Side-chain changes in an antibody Fv against an Enterobacterales prophage protein

The target was a prophage protein from Enterobacterales, or possibly one domain of it: MDKLTPCEVADVLFNLSRMLEVAQMLICDPEGEDIGYELLGFAQQRAAKAANNIEGVNYARTAA

The starting antibody Fv was: VH: DVQLQESGPGLVKPSQSLSLTCSVTGYSDDILVAWSWIRQFPGNKLEWMGYIFGRRWKLFNPSLKSRFSITRDTSKNQFFLKLNSVTTEDTATYYCTRMDLEFMAIVFWGQGTSVTVSS VL: DIQLTQTTSSLSASLGDRVTISCRASQDAGRSLNWYQQKPDGTVKLLIYYTSRLHSGVPSRFTASGSGRDYSLAISNLEQEDIATYFCQQVQKLLLTFGGGTKLEIK

Predicted starting complex, target first:
């Protein structure tokens, strides 16, 4: 996976913020609870993947 | 590639119900999308009507309240609009659309279908 | 709720010109401001998402910017295919609000 530029990181963070808002709406409704938790899980994975791929930061960060 | 196509009657009498179908091709089921209806009134004003997310979760424009319903048949790759008790103010071009959460934007629009409500 | 105003309802320009279409939000719309192109035949395409990001396949002569309440779409080197109506749109908790549209005509 290619490293993310600062502008791309900002876009990912913004998108994650909006997805989490949607997940909250879904989880608070019995009809949307299951897909809301799926979306929350997806957002968690995207955040973790992005954090490991930020341009100019070592993969482990502790090695830097 | 994803394509959406509206179908249904072009003319409906006042007080009746409007029913429209959106047929989707090139789609794979994904939790990152919401299916919706958007209508355009004479004079170009666009109004979002509602979403269906997944199989059952729905969100409606408050202005439509109990008149509008949206349902989905994933086995036929279709979703549906029903609008009850129509008036001449419901005359519009109706678009079926797909909202992509990765963009927080409507990425795919159907071609639109003109519906006239008149006696 | 956020209202979007496109004060210019119609705009006339010549081929090769640069035009700017404005969109003003009633309150801070943040980065959730999108732009759509509606051709005369009624077909609609996404042009810009996240205020300034060009959607795939959109020519680079389209650019957009803005923050807070003031947003704009610019089209440089106008071509005949740019005859269309342009809508800004924002999303707040999945609720979509559209501007009134700006019709672009080329003389």
């Amino acid at each position: 996976m290619d490293k993310l530029t600062p502008c791309e990181v900002a876009d990912v963070l913004f998108n994650l913020s909006r997805m989490l808002e949607v997940a909250q709406m879904l989880i608070c409704d019995p009809e949307g609870e299951d897909i809301g938790y799926e979306l929350l899980g997806f957002a968690q994975q995207r955040a973790a993947k992005a954090a490991n791929n930020i341009e100019g930061v070592n993969y482990a960060r502790t090695a830097a | 590639d994803v394509q959406l196509q509206e179908s249904g009657p072009g003319l409906v009498k006042p007080s009746q119900s409007l029913s429209l179908t959106c047929s989707v091709t090139g789609y794979s089921d994904d939790i990152l999308v919401a299916w919706s209806w958007i209508r355009q009134f004479p004079g170009n004003k666009l109004e979002w009507m509602g979403y269906i997310f997944g199989r059952r979760w729905k969100l409606f424009n408050p202005s439509l309240k109990s008149r509008f319903s949206i349902t989905r048949d994933t086995s036929k790759n279709q979703f549906f609009l029903k609008l009850n008790s129509v008036t001449t103010e419901d005359t519009a071009t109706y678009y079926c659309t797909r909202m992509d959460l990765e963009f927080m934007a409507i990425v795919f629009w159907g071609q639109g279908t003109s519906v006239t409500v008149s006696s | 709720d956020i209202q979007l105003t496109q004060t210019t309802s119609s705009l006339s320009a010549s081929l090769g010109d640069r035009v700017t279409i404005s969109c003003r939000a009633s309150q801070d719309a943040g980065r959730s401001l999108n732009w759509y192109q509606q051709k005369p035949d009624g077909t609609v395409k996404l042009l810009i998402y996240y205020t300034s990001r060009l959607h795939s396949g959109v020519p680079s002569r389209f650019t957009a910017s803005g923050s807070g309440r003031d947003y704009s779409l610019a089209i440089s080197n106008l071509e005949q295919e740019d005859i269309a109506t342009y809508f800004c749109q924002q999303v707040q908790k999945l609720l979509l609000t559209f501007g009134g549209g700006t019709k672009l005509e080329i003389k």

Numbering is sequential along each chain. H: and L: mark the binder's heavy and light chains, and unprefixed residues belong to the target. All structures and outcomes here are computed predictions, plausible but untested by experiment.

The site covered two helical stretches and the loop between them. It offered hydrophobic side chains, including Phe14, Met19, Val22, Leu26, Ile35 and Leu39, among polar ones such as Asn15, Arg18, Asp29 and Arg46. Initially, CDR-H3 reached both helices, CDR-H1 lay against the second, CDR-H2 covered the loop, and the light chain followed the first helix. Each candidate was made from and compared with the reference, the best design up to that point.

H:Phe103Ile was predicted to weaken binding greatly. This CDR-H3 phenylalanine had only grazed Asn15, yet with isoleucine the Fv could not be placed reliably on the target. So marginal a contact did not explain the result.

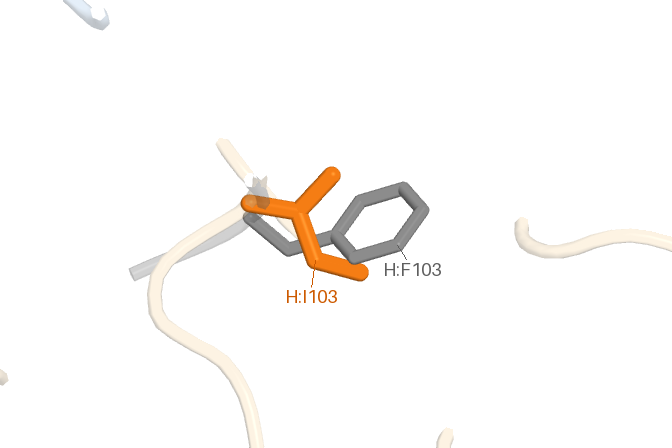
H:Phe103Ile is shown with the old side chain gray and the new one orange; target residues, otherwise blue, are too distant to appear. The close-ups each come from a single predicted structure, whose polar contacts are dashed; the discussion ignores those that don't recur across predictions.

H:Leu101Ile was disfavored by the calculation. Either isomer rested against Leu39, but the backbone hydrogen bond from this CDR-H3 position to Asn15 disappeared, and H:Met104 left Met19. Branching next to the backbone may have fitted poorly in this version of the loop.

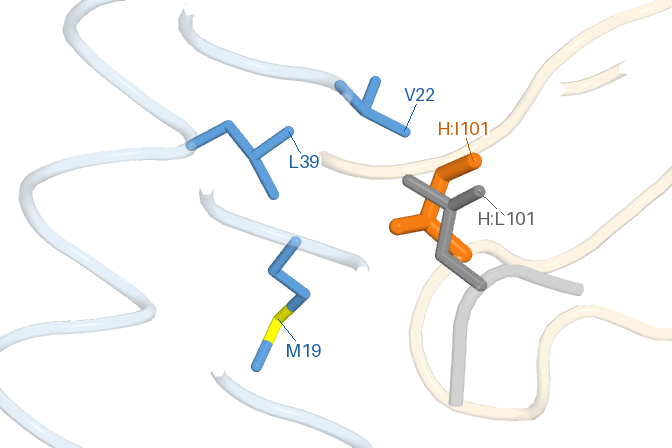
H:Leu101Ile is shown with Met19, Val22 and Leu39.

The candidate H:Glu102Ala/H:Phe103Ile was predicted to bind far worse. In CDR-H3, the glutamate had formed a salt bridge with Arg46 and a backbone hydrogen bond to Asn15. Alanine could not supply that charge, and no dependable complex emerged. However, H:Phe103Ile had done the same alone, so the alanine's share was unknown.

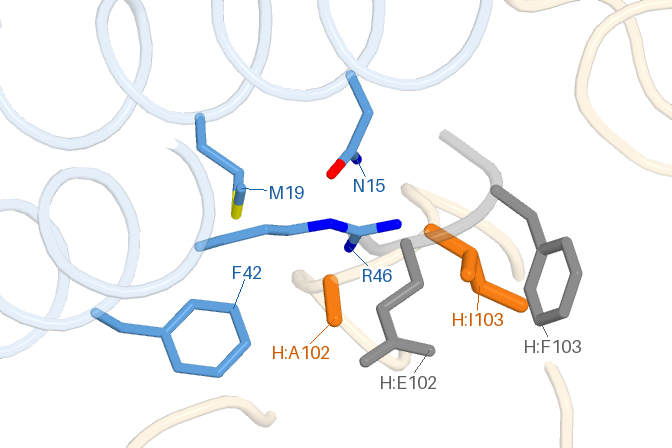
H:Glu102Ala/H:Phe103Ile is shown with Asn15, Met19, Phe42 and Arg46.

In CDR-H1, H:Ile31Met was predicted to weaken binding. Isoleucine had nestled against Ile35 and Glu38, which methionine only brushed. Neighboring H:Leu32 gained Glu38 and Leu39, but H:Phe53 lost Leu26 and H:Leu101 lost its bond to Asn15. The compact, branched side chain probably seated the second helix better than a flexible one.

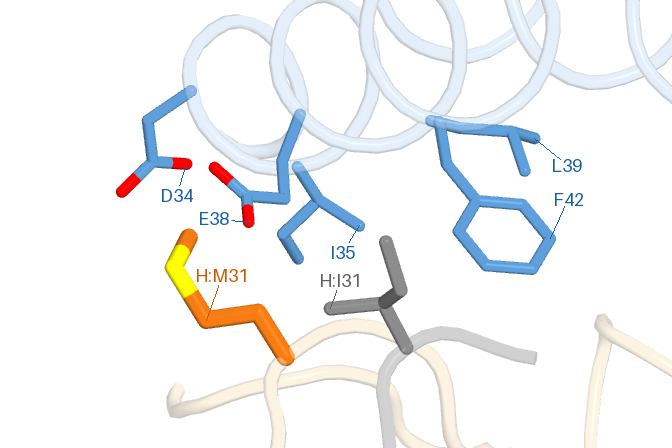
H:Ile31Met is shown with Asp34, Ile35, Glu38, Leu39 and Phe42.

The calculation disfavored H:Leu32Phe/L:Arg31Tyr. The phenylalanine extended its CDR-H1 contact from Phe42 to Glu38 and Leu39. In CDR-L1, tyrosine kept Phe14 but gave up arginine's salt bridge with Asp11 and hydrogen bond to the Ala10 backbone. Those polar losses may have outweighed the added packing, although neither mutation was tried alone.

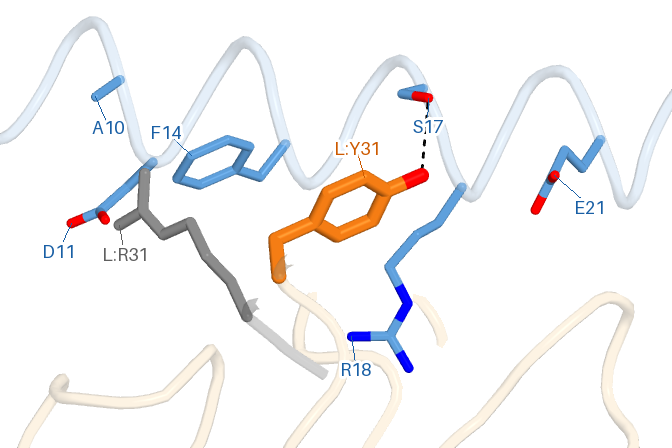
L:Arg31Tyr is shown with nearby residues including Ala10, Asp11 and Phe14.

H:Phe53Tyr/H:Arg56Lys/H:Glu102Arg/L:Arg53Met was predicted to bind much worse, and its position on the target was unresolved. Arginine replaced the acidic partner of Arg46, inviting repulsion, while methionine removed the CDR-L2 charge paired with Asp11. Either could have mattered, as could the milder CDR-H2 changes beside Leu26, Glu31 and Ile35.

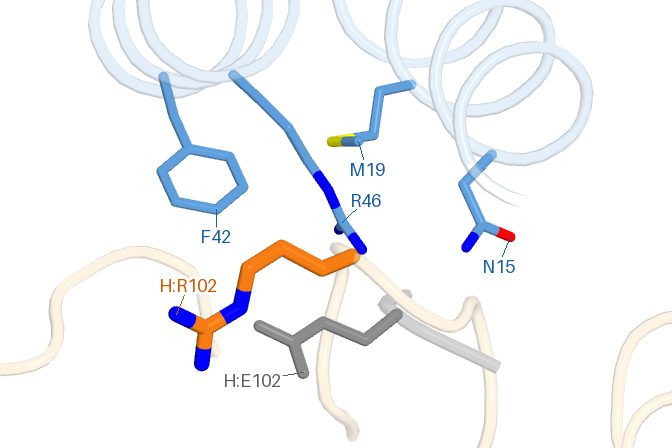
H:Glu102Arg is shown with Asn15, Met19, Phe42 and Arg46.

With L:Lys93Tyr in CDR-L3, predicted binding weakened. Lysine had lain along Glu21 and Met25, whereas the ring retained only Glu21. H:Leu59 picked up Met25, but H:Met104 lost Met19. A flexible, positive side chain may have better suited this partly acidic patch.

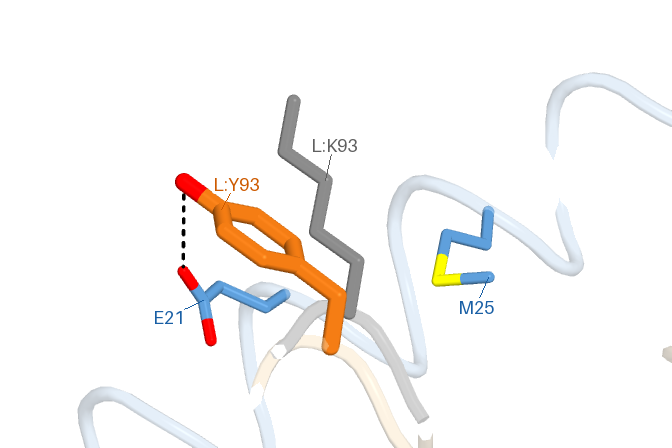
L:Lys93Tyr is shown with Glu21 and Met25.

H:Trp57Tyr/H:Glu102Ser/L:Ser32Asn/L:Lys93Asn was disfavored by the calculation. In CDR-H2, tyrosine preserved the hydrogen bond to Asp29 but no longer reached Met25, which L:Asn93 only skimmed. L:Asn32 gained hydrogen bonds to Arg18 and Glu21. Meanwhile the Fv shifted, and CDR-H3 lost the Arg46 salt bridge and its backbone bonds to Asn15. The new light-chain bonds apparently could not compensate.

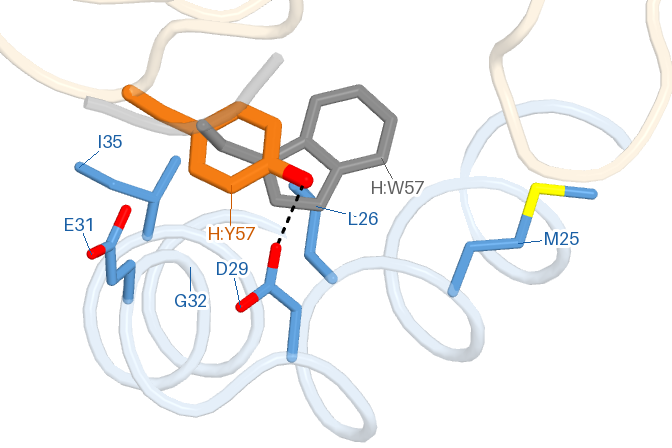
H:Trp57Tyr is shown with Met25, Leu26, Asp29, Glu31, Gly32 and Ile35.

H:Glu102Asp was predicted to weaken binding severely, leaving no trustworthy arrangement of the complex. Aspartate kept the charge and was just one methylene shorter. This suggested that glutamate's length let it reach Arg46 while its backbone stayed bonded to Asn15.

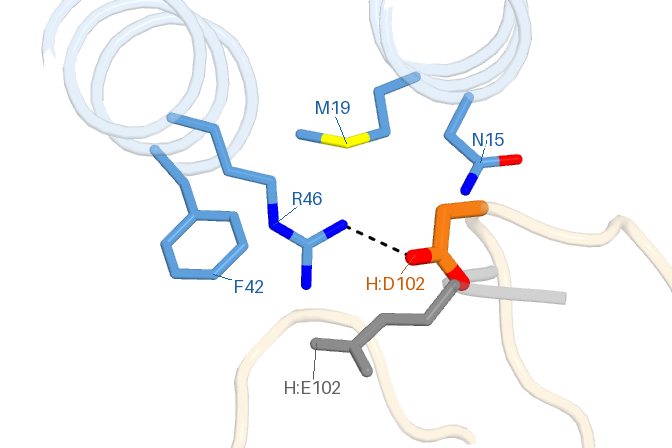
H:Glu102Asp is shown with Asn15, Met19, Phe42 and Arg46.

The CDR-H2 mutation H:Arg56Gly gave a candidate predicted to bind worse. The salt bridge with Glu31 vanished, and glycine made no lasting contact. H:Arg55 engaged Ile35 and paired with Glu38, but H:Phe53 came away from Leu26 and Ile35. Besides removing a charge, glycine may have loosened the loop.

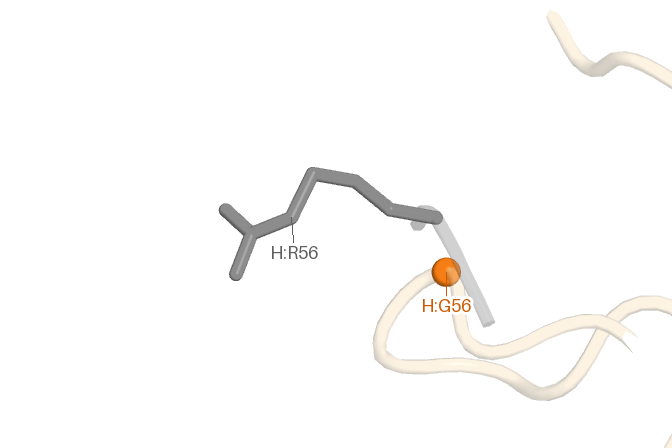
H:Arg56Gly is shown with the old binder overlaid on the new pose and no target residue near enough to draw.

The calculation disfavored H:Trp57Tyr/H:Glu102Ala. Tyrosine again bonded to Asp29 and lost Met25. Alanine touched Asn15, but without glutamate's backbone hydrogen bond or its link to Arg46. The Fv shifted, taking H:Met104 from Arg18 and Met19 to Val22. Loss of the glutamate anchor was a plausible cause, though the tyrosine's effect could not be separated.

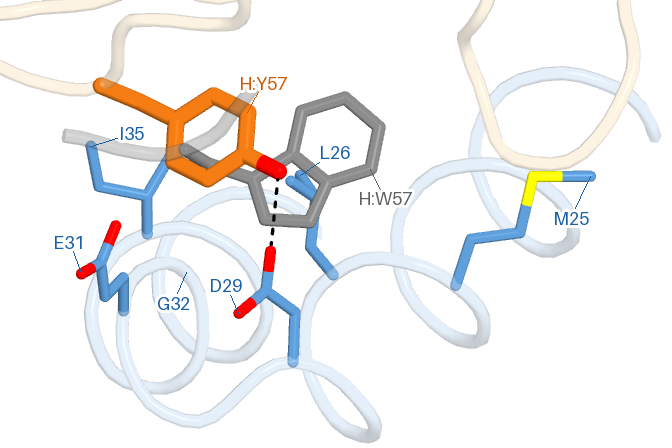
H:Trp57Tyr is shown beside Met25, Leu26, Asp29, Glu31, Gly32 and Ile35.

H:Ile31Arg/H:Leu101His/H:Phe103Tyr/L:Ser32Ala was predicted to bind far worse, and no convincing binding mode was found. Arginine and histidine replaced aliphatic residues that had met Ile35 and Leu39, respectively. Polar groups were probably poor partners for that surface, but no individual mutation could be blamed.

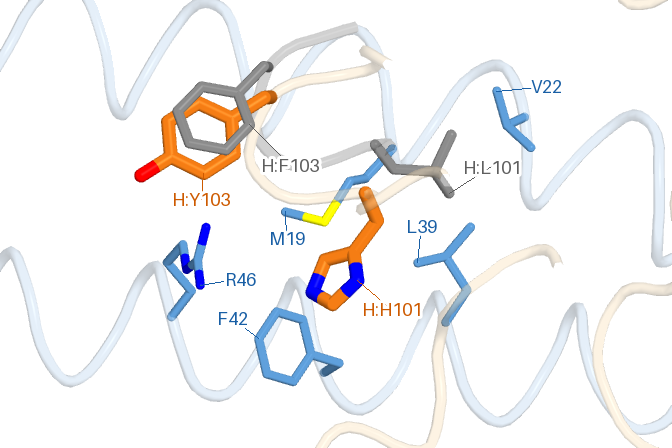
H:Leu101His/H:Phe103Tyr is shown with Met19, Val22, Leu39, Phe42 and Arg46.

H:Glu102Ala/L:Gly30Arg was strongly disfavored by the calculation. The CDR-L1 glycine had made no persistent contact, and the new complex was too uncertain to interpret. Removing the partner of Arg46 was again suspect, although replacing glycine could also have strained the light-chain loop.

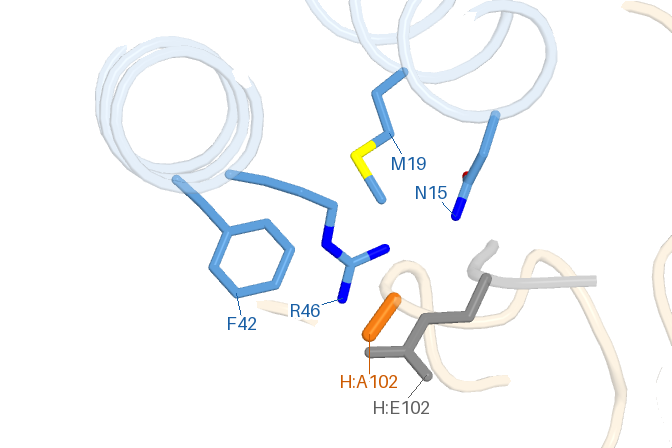
H:Glu102Ala is shown with Asn15, Met19, Phe42 and Arg46.

H:Met104Ile was predicted to strengthen binding, and this candidate became the reference. Methionine had contacted Arg18 and Met19; isoleucine kept Arg18 and took up Val22. H:Leu101 also reached Val22, and H:Glu102 settled against Asn15 and Met19. The shorter, branched residue seemed to fit CDR-H3 more closely to the first helix, enough to offset H:Leu32 leaving Phe42 and H:Phe53 loosening from Leu26 and Ile35.

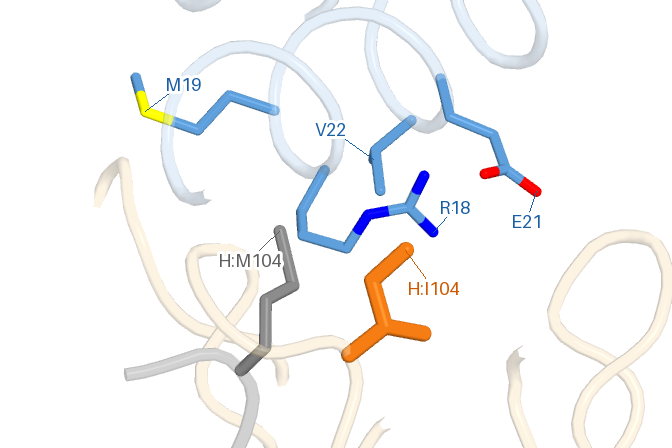
H:Met104Ile is shown with Arg18, Met19, Glu21 and Val22.

H:Phe103Ile/H:Val107Ala was favored by the calculation and carried forward. Where phenylalanine had merely brushed Phe14, Asn15 and Arg18, isoleucine made a definite hydrophobic contact with Phe14. H:Leu32 regained Phe42, and L:Arg53 its salt bridge with Asp11. Neither H:Val107 nor its replacement held on to the target. Since H:Phe103Ile had been strongly disfavored in the starting design, its effect evidently depended on context, perhaps on H:Ile104, H:Ala107 or both reshaping the loop.

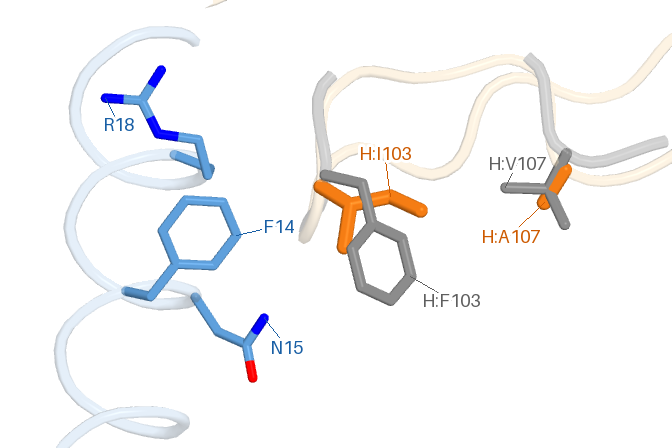
H:Phe103Ile/H:Val107Ala is shown with Phe14, Asn15 and Arg18.

With H:Glu102Ile, predicted binding weakened sharply, and the Fv had no well-defined placement. Glutamate had by now been lying against Met19 as well as engaging Asn15 and Arg46. Isoleucine might have suited the methionine, but it could not replace the salt bridge.

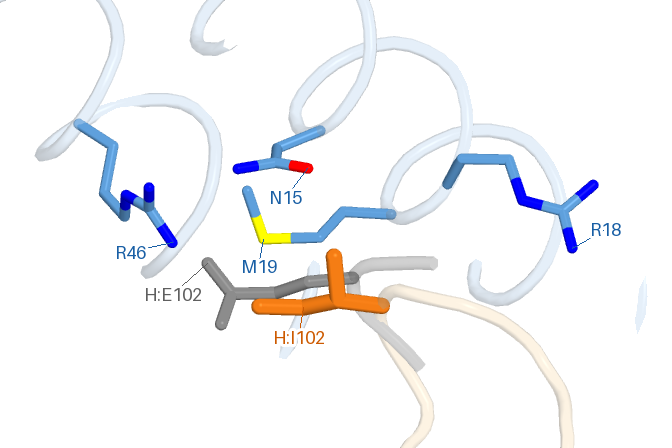
H:Glu102Ile is shown with Asn15, Arg18, Met19 and Arg46.

H:Phe53Leu/H:Trp57Tyr/H:Leu59Lys/H:Leu101Ile was predicted to bind better and became the reference. H:Leu53 met Leu26, whereas phenylalanine had only grazed Val22 and Ile35. H:Tyr57 preserved the contacts around the target's loop, including the hydrogen bond to Asp29, and H:Lys59 added a salt bridge to that aspartate from a previously unengaged position. H:Ile101 stayed on Val22, while L:Leu94 exchanged Val22 for Leu26. The new charge pair and the packing around Leu26 were likely contributors, though neither was isolated. Both H:Trp57Tyr and H:Leu101Ile had appeared in disfavored candidates and may simply have been tolerated here.

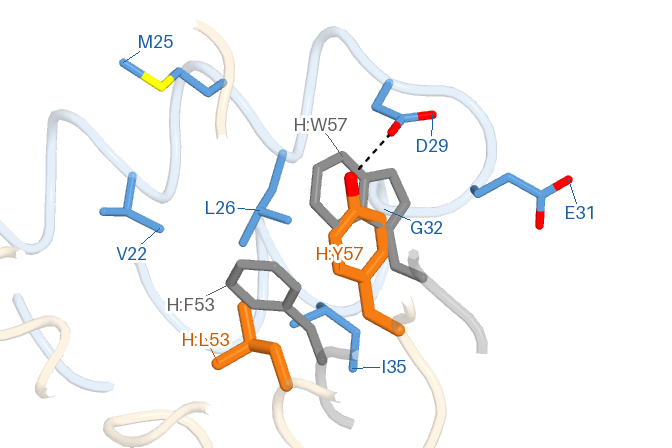
H:Phe53Leu/H:Trp57Tyr is shown with nearby residues including Val22, Leu26, Asp29, Glu31 and Ile35.

The calculation strongly disfavored L:Tyr50Trp/L:Arg53Ile/L:Lys93Trp/L:Leu94Trp. Both CDR-L2 positions lost Phe14, although L:Trp50 retained Arg18. In CDR-L3, L:Trp93 found no stable partner, and L:Trp94 kept Met25 while trading Leu26 for Val22. H:Glu102 also lost its hold on Asn15, so the added bulk may have disturbed the seating of neighboring CDR-H3.

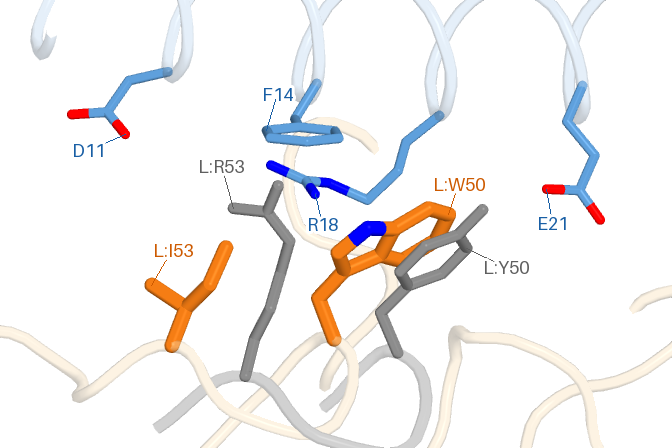
L:Tyr50Trp/L:Arg53Ile is shown with Asp11, Phe14, Arg18 and Glu21.

The best design overall carried H:Phe53Leu/H:Trp57Tyr/H:Leu59Lys/H:Leu101Ile/H:Phe103Ile/H:Met104Ile/H:Val107Ala, with the light chain unchanged. It was predicted to bind far better than the starting Fv, through a confidently modelled interface.

Its sequence was: VH: DVQLQESGPGLVKPSQSLSLTCSVTGYSDDILVAWSWIRQFPGNKLEWMGYILGRRYKKFNPSLKSRFSITRDTSKNQFFLKLNSVTTEDTATYYCTRMDIEIIAIAFWGQGTSVTVSS VL: DIQLTQTTSSLSASLGDRVTISCRASQDAGRSLNWYQQKPDGTVKLLIYYTSRLHSGVPSRFTASGSGRDYSLAISNLEQEDIATYFCQQVQKLLLTFGGGTKLEIK

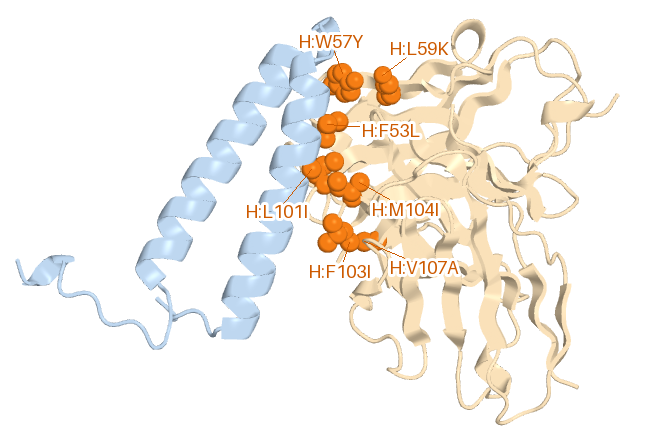
The whole final complex is shown with the target pale blue, the binder pale orange and side chains that differ from the start as orange spheres.

Taken together, the predictions favored a polar anchor in CDR-H3 surrounded by compact hydrophobic residues. H:Glu102 joined Asn15 through its backbone and Arg46 through its carboxylate, and every candidate that replaced it was disfavored, even with aspartate. Around it, H:Ile101 and H:Ile104 covered Val22, and H:Ile103 met Phe14. Of these, only H:Ile104 was favored as a single mutation; the others were accepted only in combination, once it was in place.

Toward the target's loop, the predictions favored an aromatic hydrogen-bond donor and a positive charge beside Asp29, supplied by H:Tyr57 and H:Lys59. Aliphatic residues suited the adjoining surface, with H:Leu53 and L:Leu94 on Leu26 and H:Ile31 on Ile35 and Leu39. L:Tyr49, L:Tyr50 and L:Arg53 gathered around Phe14, while the small, polar L:Ser32 bonded to Arg18. The calculation argued against shortening, neutralizing or reversing the charge of H:Glu102, and against methionine for H:Ile31, glycine for H:Arg56 or tyrosine for L:Lys93. With less certainty about individual positions, it also disfavored polar replacements facing Ile35 and Leu39, and crowding the light-chain surface with tryptophans.